Designing a minibinder against a bacterial LysM domain-containing protein

The target is a bacterial LysM domain-containing protein, and the sequence used may represent only one domain of it.

Target sequence: MKNNKFMLLFSALVLYSCSGTIPNVGNEVAVDETPDKGEEVIKQEVSVETFTIQEPESPPLPVTVFEPYMIKRGDYLIKIADREYGDSSMWREIYEWNKQEIGSDPDKIYPYNFLSLKRDAQQAKNCELEFFEYTVQSGDTAWSLAQKIYNDELAWVVIYMDNADVIKNNNGILQPGSTFQMRKKIDPCS

Starting binder, 65 residues: MFKSFKEFFESLDDEGKKNVLAQLAAMLDSAKDPDNKESLKAVIKYMDPDDQQDFLEMYEEFKKR

Predicted structure:
């Protein structure tokens, strides 16, 4: 059950009132007097500028990555945003990153399909996929394989997706004798 | 690489789409868990109207066996 009516009419559209104002700093400061009468001998500390190269321990390195997130039963974008980022408003960013796959309705997401989630690299799960080979047999369906191998009929989506090229090359058919790559673990992050 | 079943399905030509829809129809008929049936129906419900009609015809034909 999706509960999107709580999306706030305060939709921040009203907050878009700033129209690109550019502070004009037209003050030119002509400083052309340096007369020195003293002999202020400037020591060679001036070579200090070489230090600046060595101090960059402060550079911001917000390295981010995109990781696949397997959509779970009962998921919707607001719930995913809250669980994965601690911030339900992040559903908008999730939608924008995945808009081509989701389409025009952000509520149309399906279990065992995937979203790309942007994370800081330090928070990346880096789950590895491991596969085994399976030879398609007469009478196999992605559904029967999902139930037999993973005890979850809905895993048929992942089986199709992992073997999409083979299936497409066989005119959309699970052709007996074809070799499928089957995940050892359907959700490598679980 | 496809990121969703919809993207994969849309990449198929007409013959491939019909073959996949026929397999989905057989899968729906064989499904025993009501929640899994509803999840599969949701995938079909958001396909284009012509594809939904093709699916319904195939599903009804499959049930006549």
């Amino acid at each position: 059950m999706k509960n999107n009516k709580f999306m706030l009419l305060f939709s921040a559209l009203v907050l878009y009132s700033c129209s690109g104002t550019i502070p004009n700093v037209g003050n030119e400061v002509a400083v052309d007097e340096t007369p020195d009468k003293g002999e202020e001998v400037i020591k060679q500390e001036v070579s200090v500028e070489t230090f600046t190269i060595q101090e960059p321990e402060s550079p911001p390195l917000p390295v981010t990555v995109f990781e696949p997130y397997m959509i779970k039963r009962g998921d919707y974008l607001i719930k995913i945003a809250d669980r994965e980022y601690g911030d339900s408003s992040m559903w908008r960013e999730i939608y924008e990153w995945n808009k081509q796959e989701i389409g025009s309705d952000p509520d149309k997401i399906y279990p065992y399909n995937f979203l790309s989630l942007k994370r800081d690299a330090q928070q990346a799960k880096n789950c590895e996929l491991e596969f085994f080979e399976y030879t398609v047999q007469s009478g196999d369906t992605a559904w029967s394989l999902a139930q037999k191998i993973y005890n979850d009929e809905l895993a048929w989506v992942v089986i199709y997706m992992d073997n999409a090229d083979v299936i497409k090359n066989n005119n959309g058919i699970l052709q007996p004798g074809s070799t499928f790559q089957m995940r050892k673990k359907i959700d490598p992050c679980s | 690489m496809f990121k969703s079943f919809k993207e994969f399905f849309e990449s198929l030509d007409d013959e491939g789409k019909k073959n996949v829809l026929a397999q989905l129809a057989a899968m729906l008929d064989s499904a025993k868990d009501p929640d899994n049936k509803e999840s599969l129906k949701a995938v079909i419900k958001y396909m284009d109207p012509d594809d939904q009609q093709d699916f319904l015809e195939m599903y009804e034909e499959f049930k006549k066996r």

The site is largely helical, with a nonpolar patch formed by target Trp143, Trp156, Tyr160 and Ala164 and loops that supply Arg73, Tyr110, Asn171 and Gly172. Three binder helices lie against it. All structures and binding outcomes here are computed predictions, not measurements. Each mutant is made from, and compared with, the best binder so far, called the template.

(1) Phe2Leu changes a residue in the binder's first helix that rests on target Ala164. At first look, the mutation is predicted to help binding, and the mutant becomes the template. Leu2 lies against target Met161 instead, while binder Lys3 gains hydrogen bonds to target Phe114 and Ser116, and binder Ser4 meets target Asn113. The smaller side chain may let this end of the helix approach the target strand.

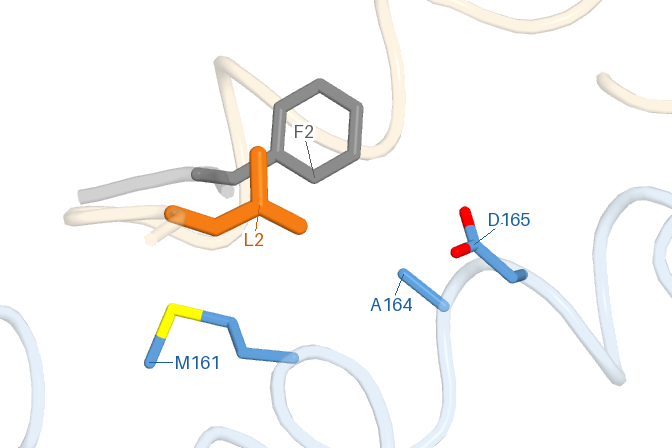
Phe2Leu near target Met161, Ala164 and Asp165, with the old side chain gray, the new one orange and target residues blue. Only one of the repeated predictions is pictured each time, with dashes for its possible hydrogen bonds; the text counts only contacts that most of the models share.

(2) Glu7Lys reverses a first-helix charge that has no lasting contact with the target. The mutation is binding-neutral in the model, and the template stays. Lys7 finds no partner either, which probably explains the indifference, although contacts elsewhere with target Glu101 and Asn171 lapse.

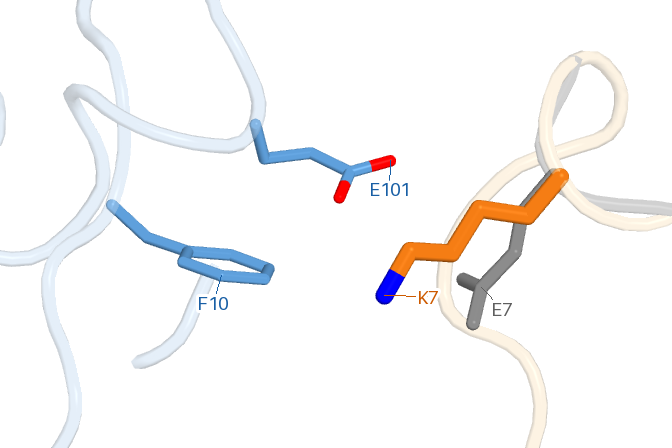
Glu7Lys with target Phe10 and Glu101.

(3) Phe8Tyr adds a hydroxyl to a first-helix ring seated against target Tyr160, Ala164 and Ile167. In predicted binding, the mutant is severely impaired and is set aside. Tyr8 loses Ile167, and binder Leu2 and Lys3 lose contacts with target Met161, Glu101 and Phe114. A polar tip is probably hard to accommodate on this nonpolar surface.

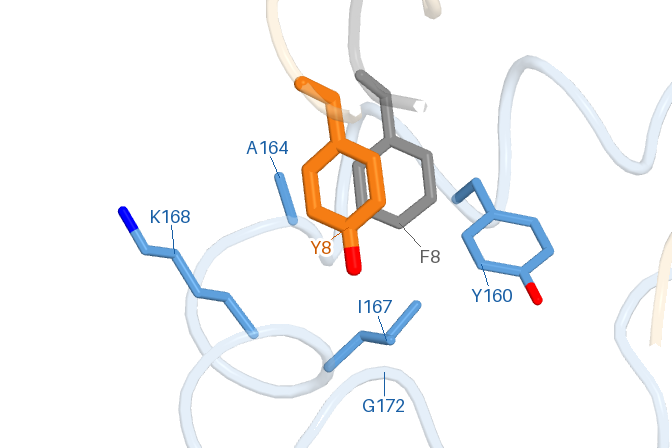
Phe8Tyr among target Tyr160, Ala164, Ile167 and Lys168.

(4) Val20Gln+Leu40His+Tyr46Asp alters the second and third helices. Val20 touches target Gly172, Leu40 covers target Trp143 and Trp156, and Tyr46 meets target Lys108 and Tyr110. The takeaway is that predicted binding deteriorates sharply, so the template stands. The mutant cannot be placed reliably, leaving its contacts unknown. Added polarity at packing positions is a plausible cause, but no single mutation can be blamed.

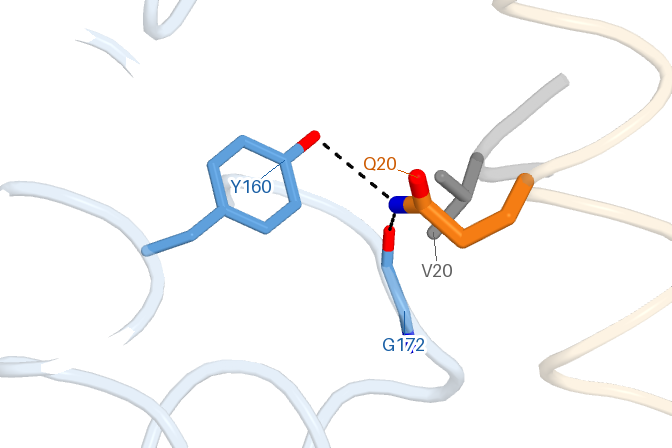
Val20Gln beside target Tyr160 and Gly172.

(5) Phe8Ile puts a branched aliphatic side chain in place of the ring on target Tyr160, Ala164 and Ile167. The change seems to hurt modelled binding badly and is not kept. Ile8 reaches only target Met161 and Ala164, the binder shifts, and its Lys3 loses the hydrogen bonds to target Phe114 and Ser116. Isoleucine probably lacks the reach and flat face needed to span Tyr160 and Ile167.

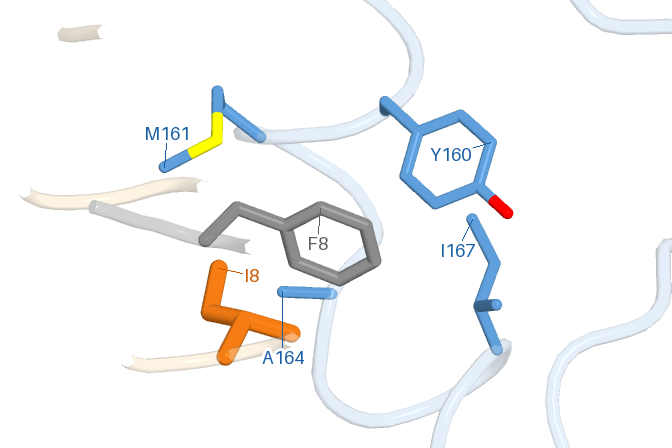
Phe8Ile with target Tyr160, Met161, Ala164 and Ile167.

(6) Ser11Asp+Leu12Arg+Asp33Ile changes the end of the first helix and two loop residues. The Ser11 backbone hydrogen-bonds to target Lys168, Leu12 leans on that lysine, and Asp33 grazes target Glu153. The combination is a large predicted loss for binding and is dropped. No dependable bound arrangement emerges. Arg12 might repel Lys168, but its effect cannot be separated from the others.

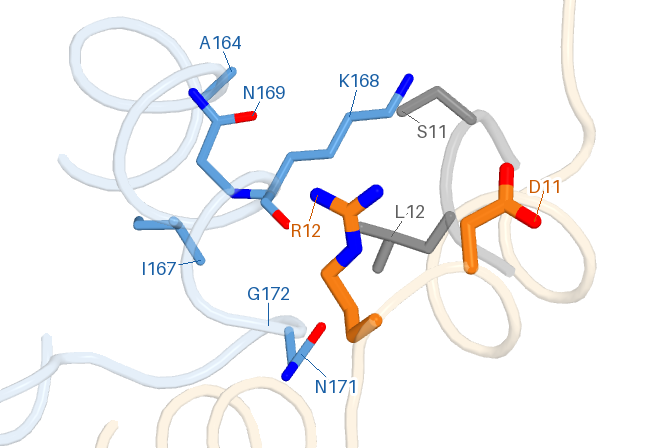
Leu12Arg and Ser11Asp, laid onto the template's pose, near target Ile167, Lys168, Asn169 and Asn171.

(7) Ala31Pro constrains a loop residue that rests on target Trp143. As for binding, the mutant is computed to be essentially unchanged, and the template remains. Pro31 only brushes target Trp143 and Glu153, suggesting that close packing here contributes little.

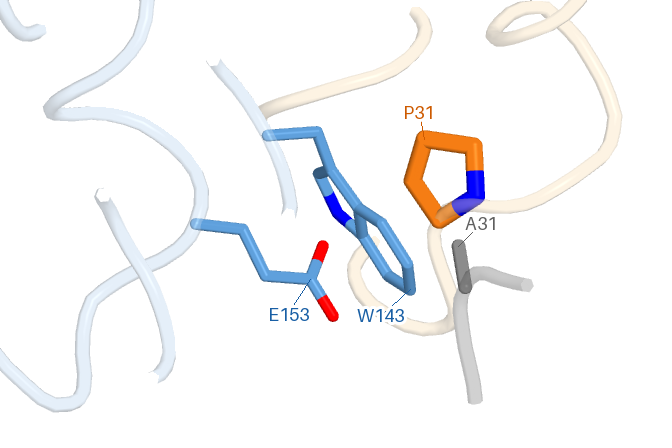
Ala31Pro near target Trp143 and Glu153.

(8) Leu24Asn places an amide where a second-helix leucine lies against target Trp156. The upshot is that predicted binding deteriorates greatly, and Leu24 is retained. Asn24 hydrogen-bonds to target Trp143 and Tyr160 but leaves Trp156. Binder Met27 also loses Trp156, and binder Gln23 loses its bond to Tyr160. The new bonds probably cannot repay the lost nonpolar packing and the cost of stripping water from an amide.

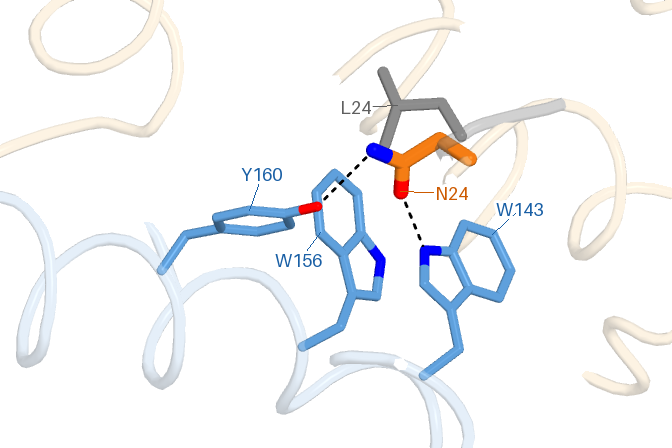
Leu24Asn among target Trp143, Trp156 and Tyr160.

(9) Ser11Thr adds a methyl group to the first-helix residue whose backbone bonds to target Lys168. On a quick reading, the mutation seems binding-neutral in the model and is not adopted. Thr11 makes the same bond, as is reasonable for an interaction that does not use the side chain.

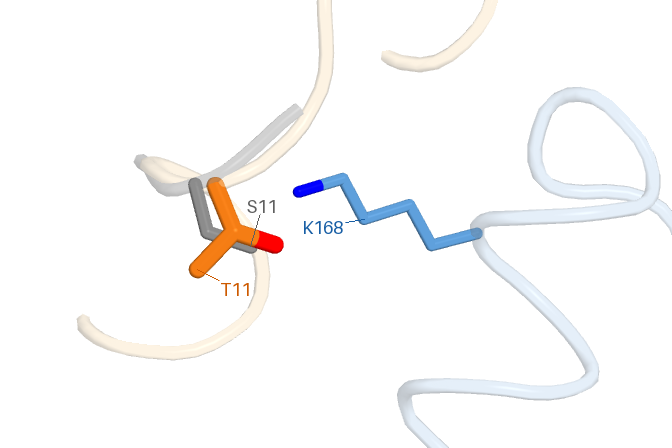
Ser11Thr beside target Lys168.

(10) Glu7Lys+Glu15Asp+Met27Gln joins the charge reversal at noncontacting Glu7 to two second-helix changes. Glu15 touches target Asn171, and Met27 lies across target Trp143 and Trp156. The combination is a predicted gain for binding and becomes the template. Gln27 keeps Trp143 and hydrogen-bonds to target Glu153, Asp15 skims Asn171, and Lys7 remains free. The binder shifts, bringing its Met1 onto target Asn113, Val157 and Met161 while its Leu2 and Lys3 give up earlier contacts. Since Glu7Lys alone is neutral, the benefit may come from the other mutations and the repositioning, though neither mutation is tested alone.

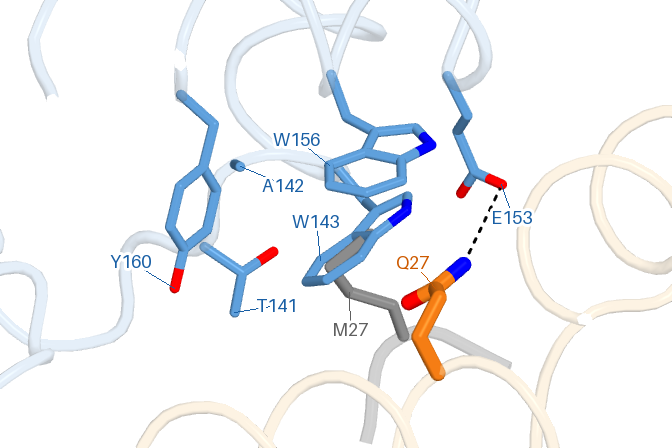
Met27Gln with target Trp143, Glu153, Trp156 and Tyr160.

(11) Tyr46Leu removes a third-helix ring that now only grazes target Gln100. In terms of expected binding, the mutant is unchanged, so the template stays. Leu46 has no persistent contact, while binder Leu2 picks up target Asn113. The ring appears dispensable in this arrangement.

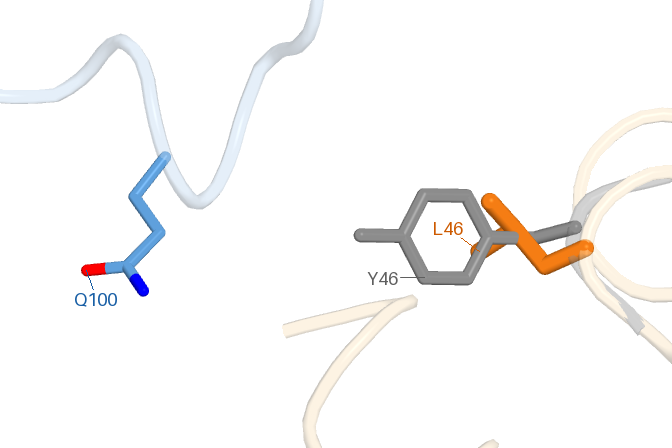
Tyr46Leu near target Gln100.

(12) Ser4Met+Phe8Trp+Tyr46Leu enlarges two first-helix residues and repeats the preceding mutation. Ser4 and Tyr46 lightly touch target Met161 and Gln100, respectively, while Phe8 sits against target Tyr160, Ala164, Ile167 and Lys168. The takeaway is that predicted binding holds steady, and the template is kept. Met4 and Leu46 make little or no contact. Trp8 retains Tyr160, Ala164 and Ile167, adds Met161 and hydrogen-bonds to the Ala164 backbone, while binder Gln27 loses its bond to target Glu153. A larger ring seems tolerable in this combination, perhaps because it preserves the packing and its polar group finds a partner.

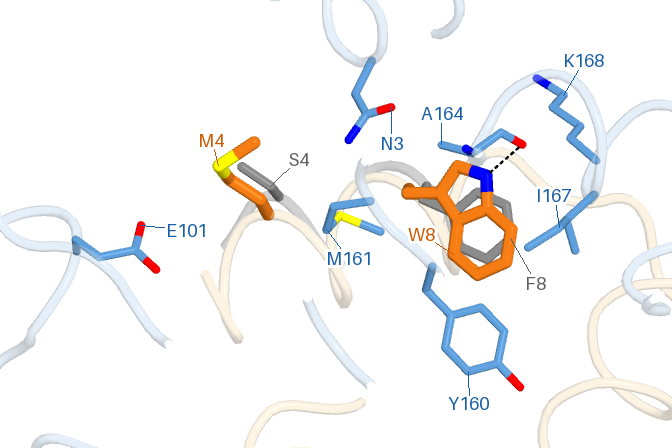
Phe8Trp and Ser4Met with target Glu101, Tyr160, Met161, Ala164 and Ile167.

(13) Gln27Ala+Ser39Gln+Lys45Asn trims the residue that touches target Trp143 and bonds to target Glu153. In the third helix, Ser39 brushes target Tyr110, Leu154 and Trp156, and Lys45 has no regular partner. At a glance, the set seems neutral for predicted binding and is not carried forward. Ala27 keeps only Trp143, Asn45 stays free, and Gln39 hydrogen-bonds to Trp156 and the backbone of target Pro111. Either gains offset losses, or the Glu153 bond matters little.

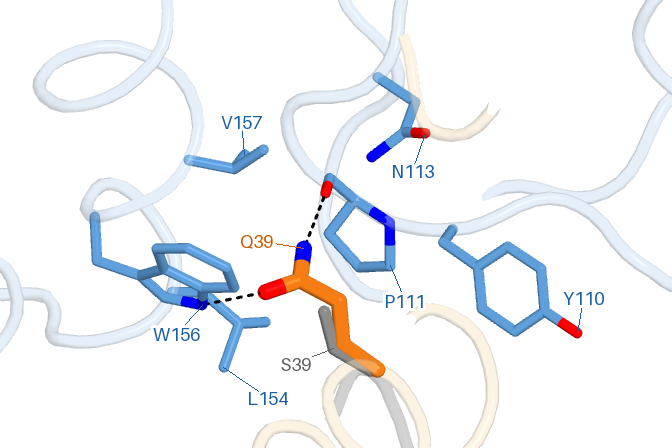
Ser39Gln near target Tyr110, Pro111, Leu154 and Trp156.

(14) Asp35Glu+Asn36Glu+Ser39Gln lengthens three third-helix side chains. Asp35 forms a salt bridge with target Arg73, Asn36 bonds to target Glu153 and touches target Leu154, and Ser39 skims target Tyr110, Leu154 and Trp156. The combination is computed to be binding-neutral, leaving the template in place. Glu35 keeps the bridge and adds packing, and Gln39 again bonds to target Pro111 and Trp156. Glu36, however, brings a negative charge close to Glu153, which may cancel those gains.

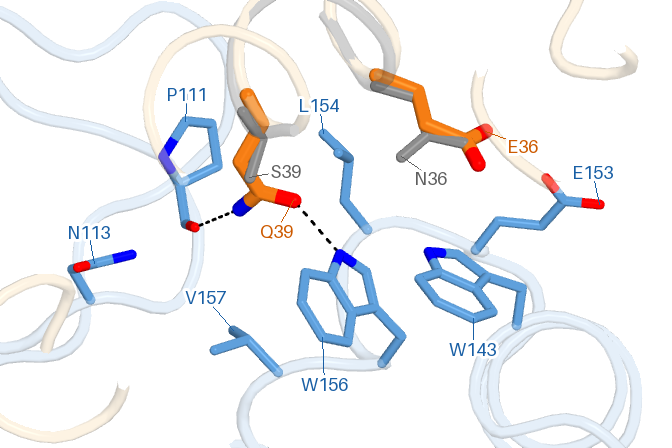
Asn36Glu and Ser39Gln with target Pro111, Glu153, Leu154 and Trp156.

(15) Asp15Ser+Ser39Gly+Ala42Tyr alters the second and third helices. Asp15 grazes target Asn171, Ser39 lightly meets target Tyr110, Leu154 and Trp156, and Ala42 rests on Tyr110. In modelled binding, the mutant is impaired and is discarded. Ser15 bonds to Asn171, Gly39 loses contact, and Tyr42 stays on Tyr110. The binder shifts, regaining its Lys3 hydrogen bonds but losing its Met1 packing on target Asn113, Val157 and Met161. The bulky tyrosine or helix-loosening glycine could be responsible, though neither is isolated.

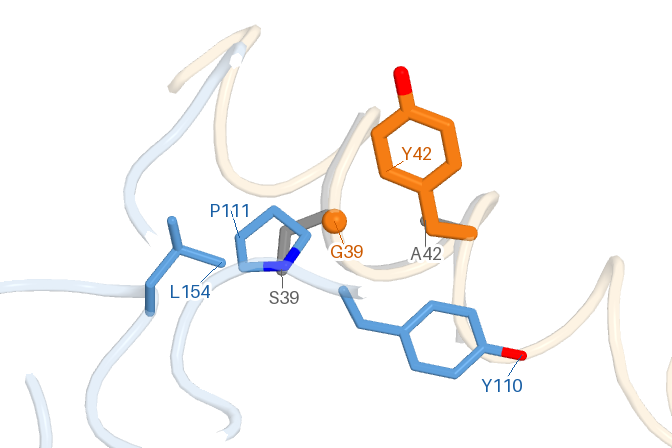
Ala42Tyr and Ser39Gly near target Tyr110, Pro111 and Leu154, with the template laid onto the new pose.

(16) Phe5Met+Val20Thr+Glu38Lys changes one residue in each of the three helices. Phe5 lies against target Trp156, Tyr160 and Met161, Val20 touches target Gly172, and Glu38 brushes target Tyr110. The upshot is that predicted binding deteriorates, and the template stands. The binder shifts, with Met5 keeping the ring's partners and adding target Val157, Thr20 making only faint contact, and Lys38 settling on Tyr110. The contacts do not clearly explain the loss, though weaker aromatic packing or a looser fit at Gly172 could contribute.

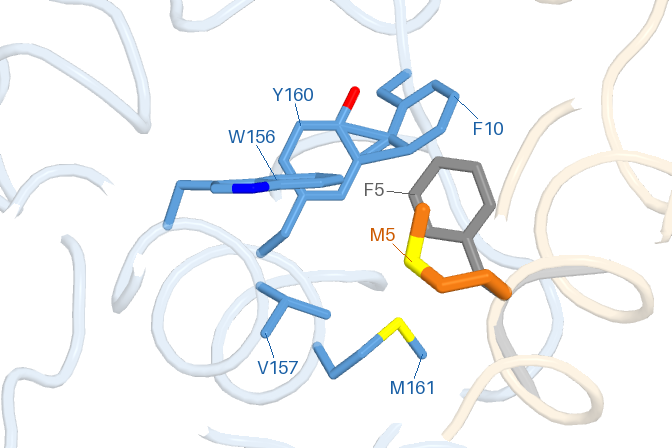
Phe5Met with target Trp156, Val157, Tyr160 and Met161, the template laid onto the new pose.

The best design overall is mutant 10, which carries Phe2Leu+Glu7Lys+Glu15Asp+Met27Gln. It is predicted to bind far better than the starting binder, and its interface is modelled with confidence.

Final sequence: MLKSFKKFFESLDDDGKKNVLAQLAAQLDSAKDPDNKESLKAVIKYMDPDDQQDFLEMYEEFKKR

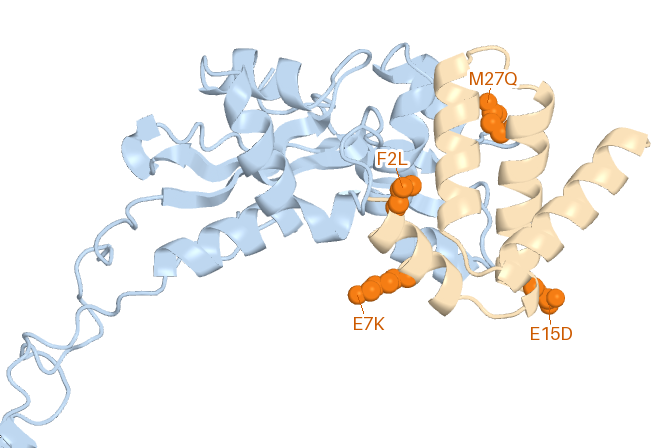
The whole final complex, with the target pale blue, the binder pale orange and side chains that differ from the start as orange spheres.

The predictions favor a binder that covers target Trp143, Trp156 and Tyr160 with nonpolar side chains, here Phe5, Phe8, Leu24 and Leu40. The clearest evidence is at binder position 8, which suits phenylalanine and tolerates tryptophan in one combination, and position 24, where leucine far outperforms asparagine. Support for keeping binder Phe5, Val20, Leu12, Leu40 and a small residue at 42 comes only from contacts and combined mutations. At position 2, leucine is preferred to phenylalanine, and the neighboring Met1 ends up spanning the target strand and helix.

Around this core, the favored design uses polar side chains: binder Asn19 and Gln23 bond to the backbone of target Asn171 and Gly172, binder Gln27 and Asn36 to target Glu153, and binder Asp33 and Asp35 pair with target Arg73. Binder positions 7, 11, 31 and 46 accept the single substitutions tried. The predictions argue against tyrosine or isoleucine at position 8, against trading core packing for hydrogen bonds and, more tentatively, against placing like charges beside target Lys168 or Glu153.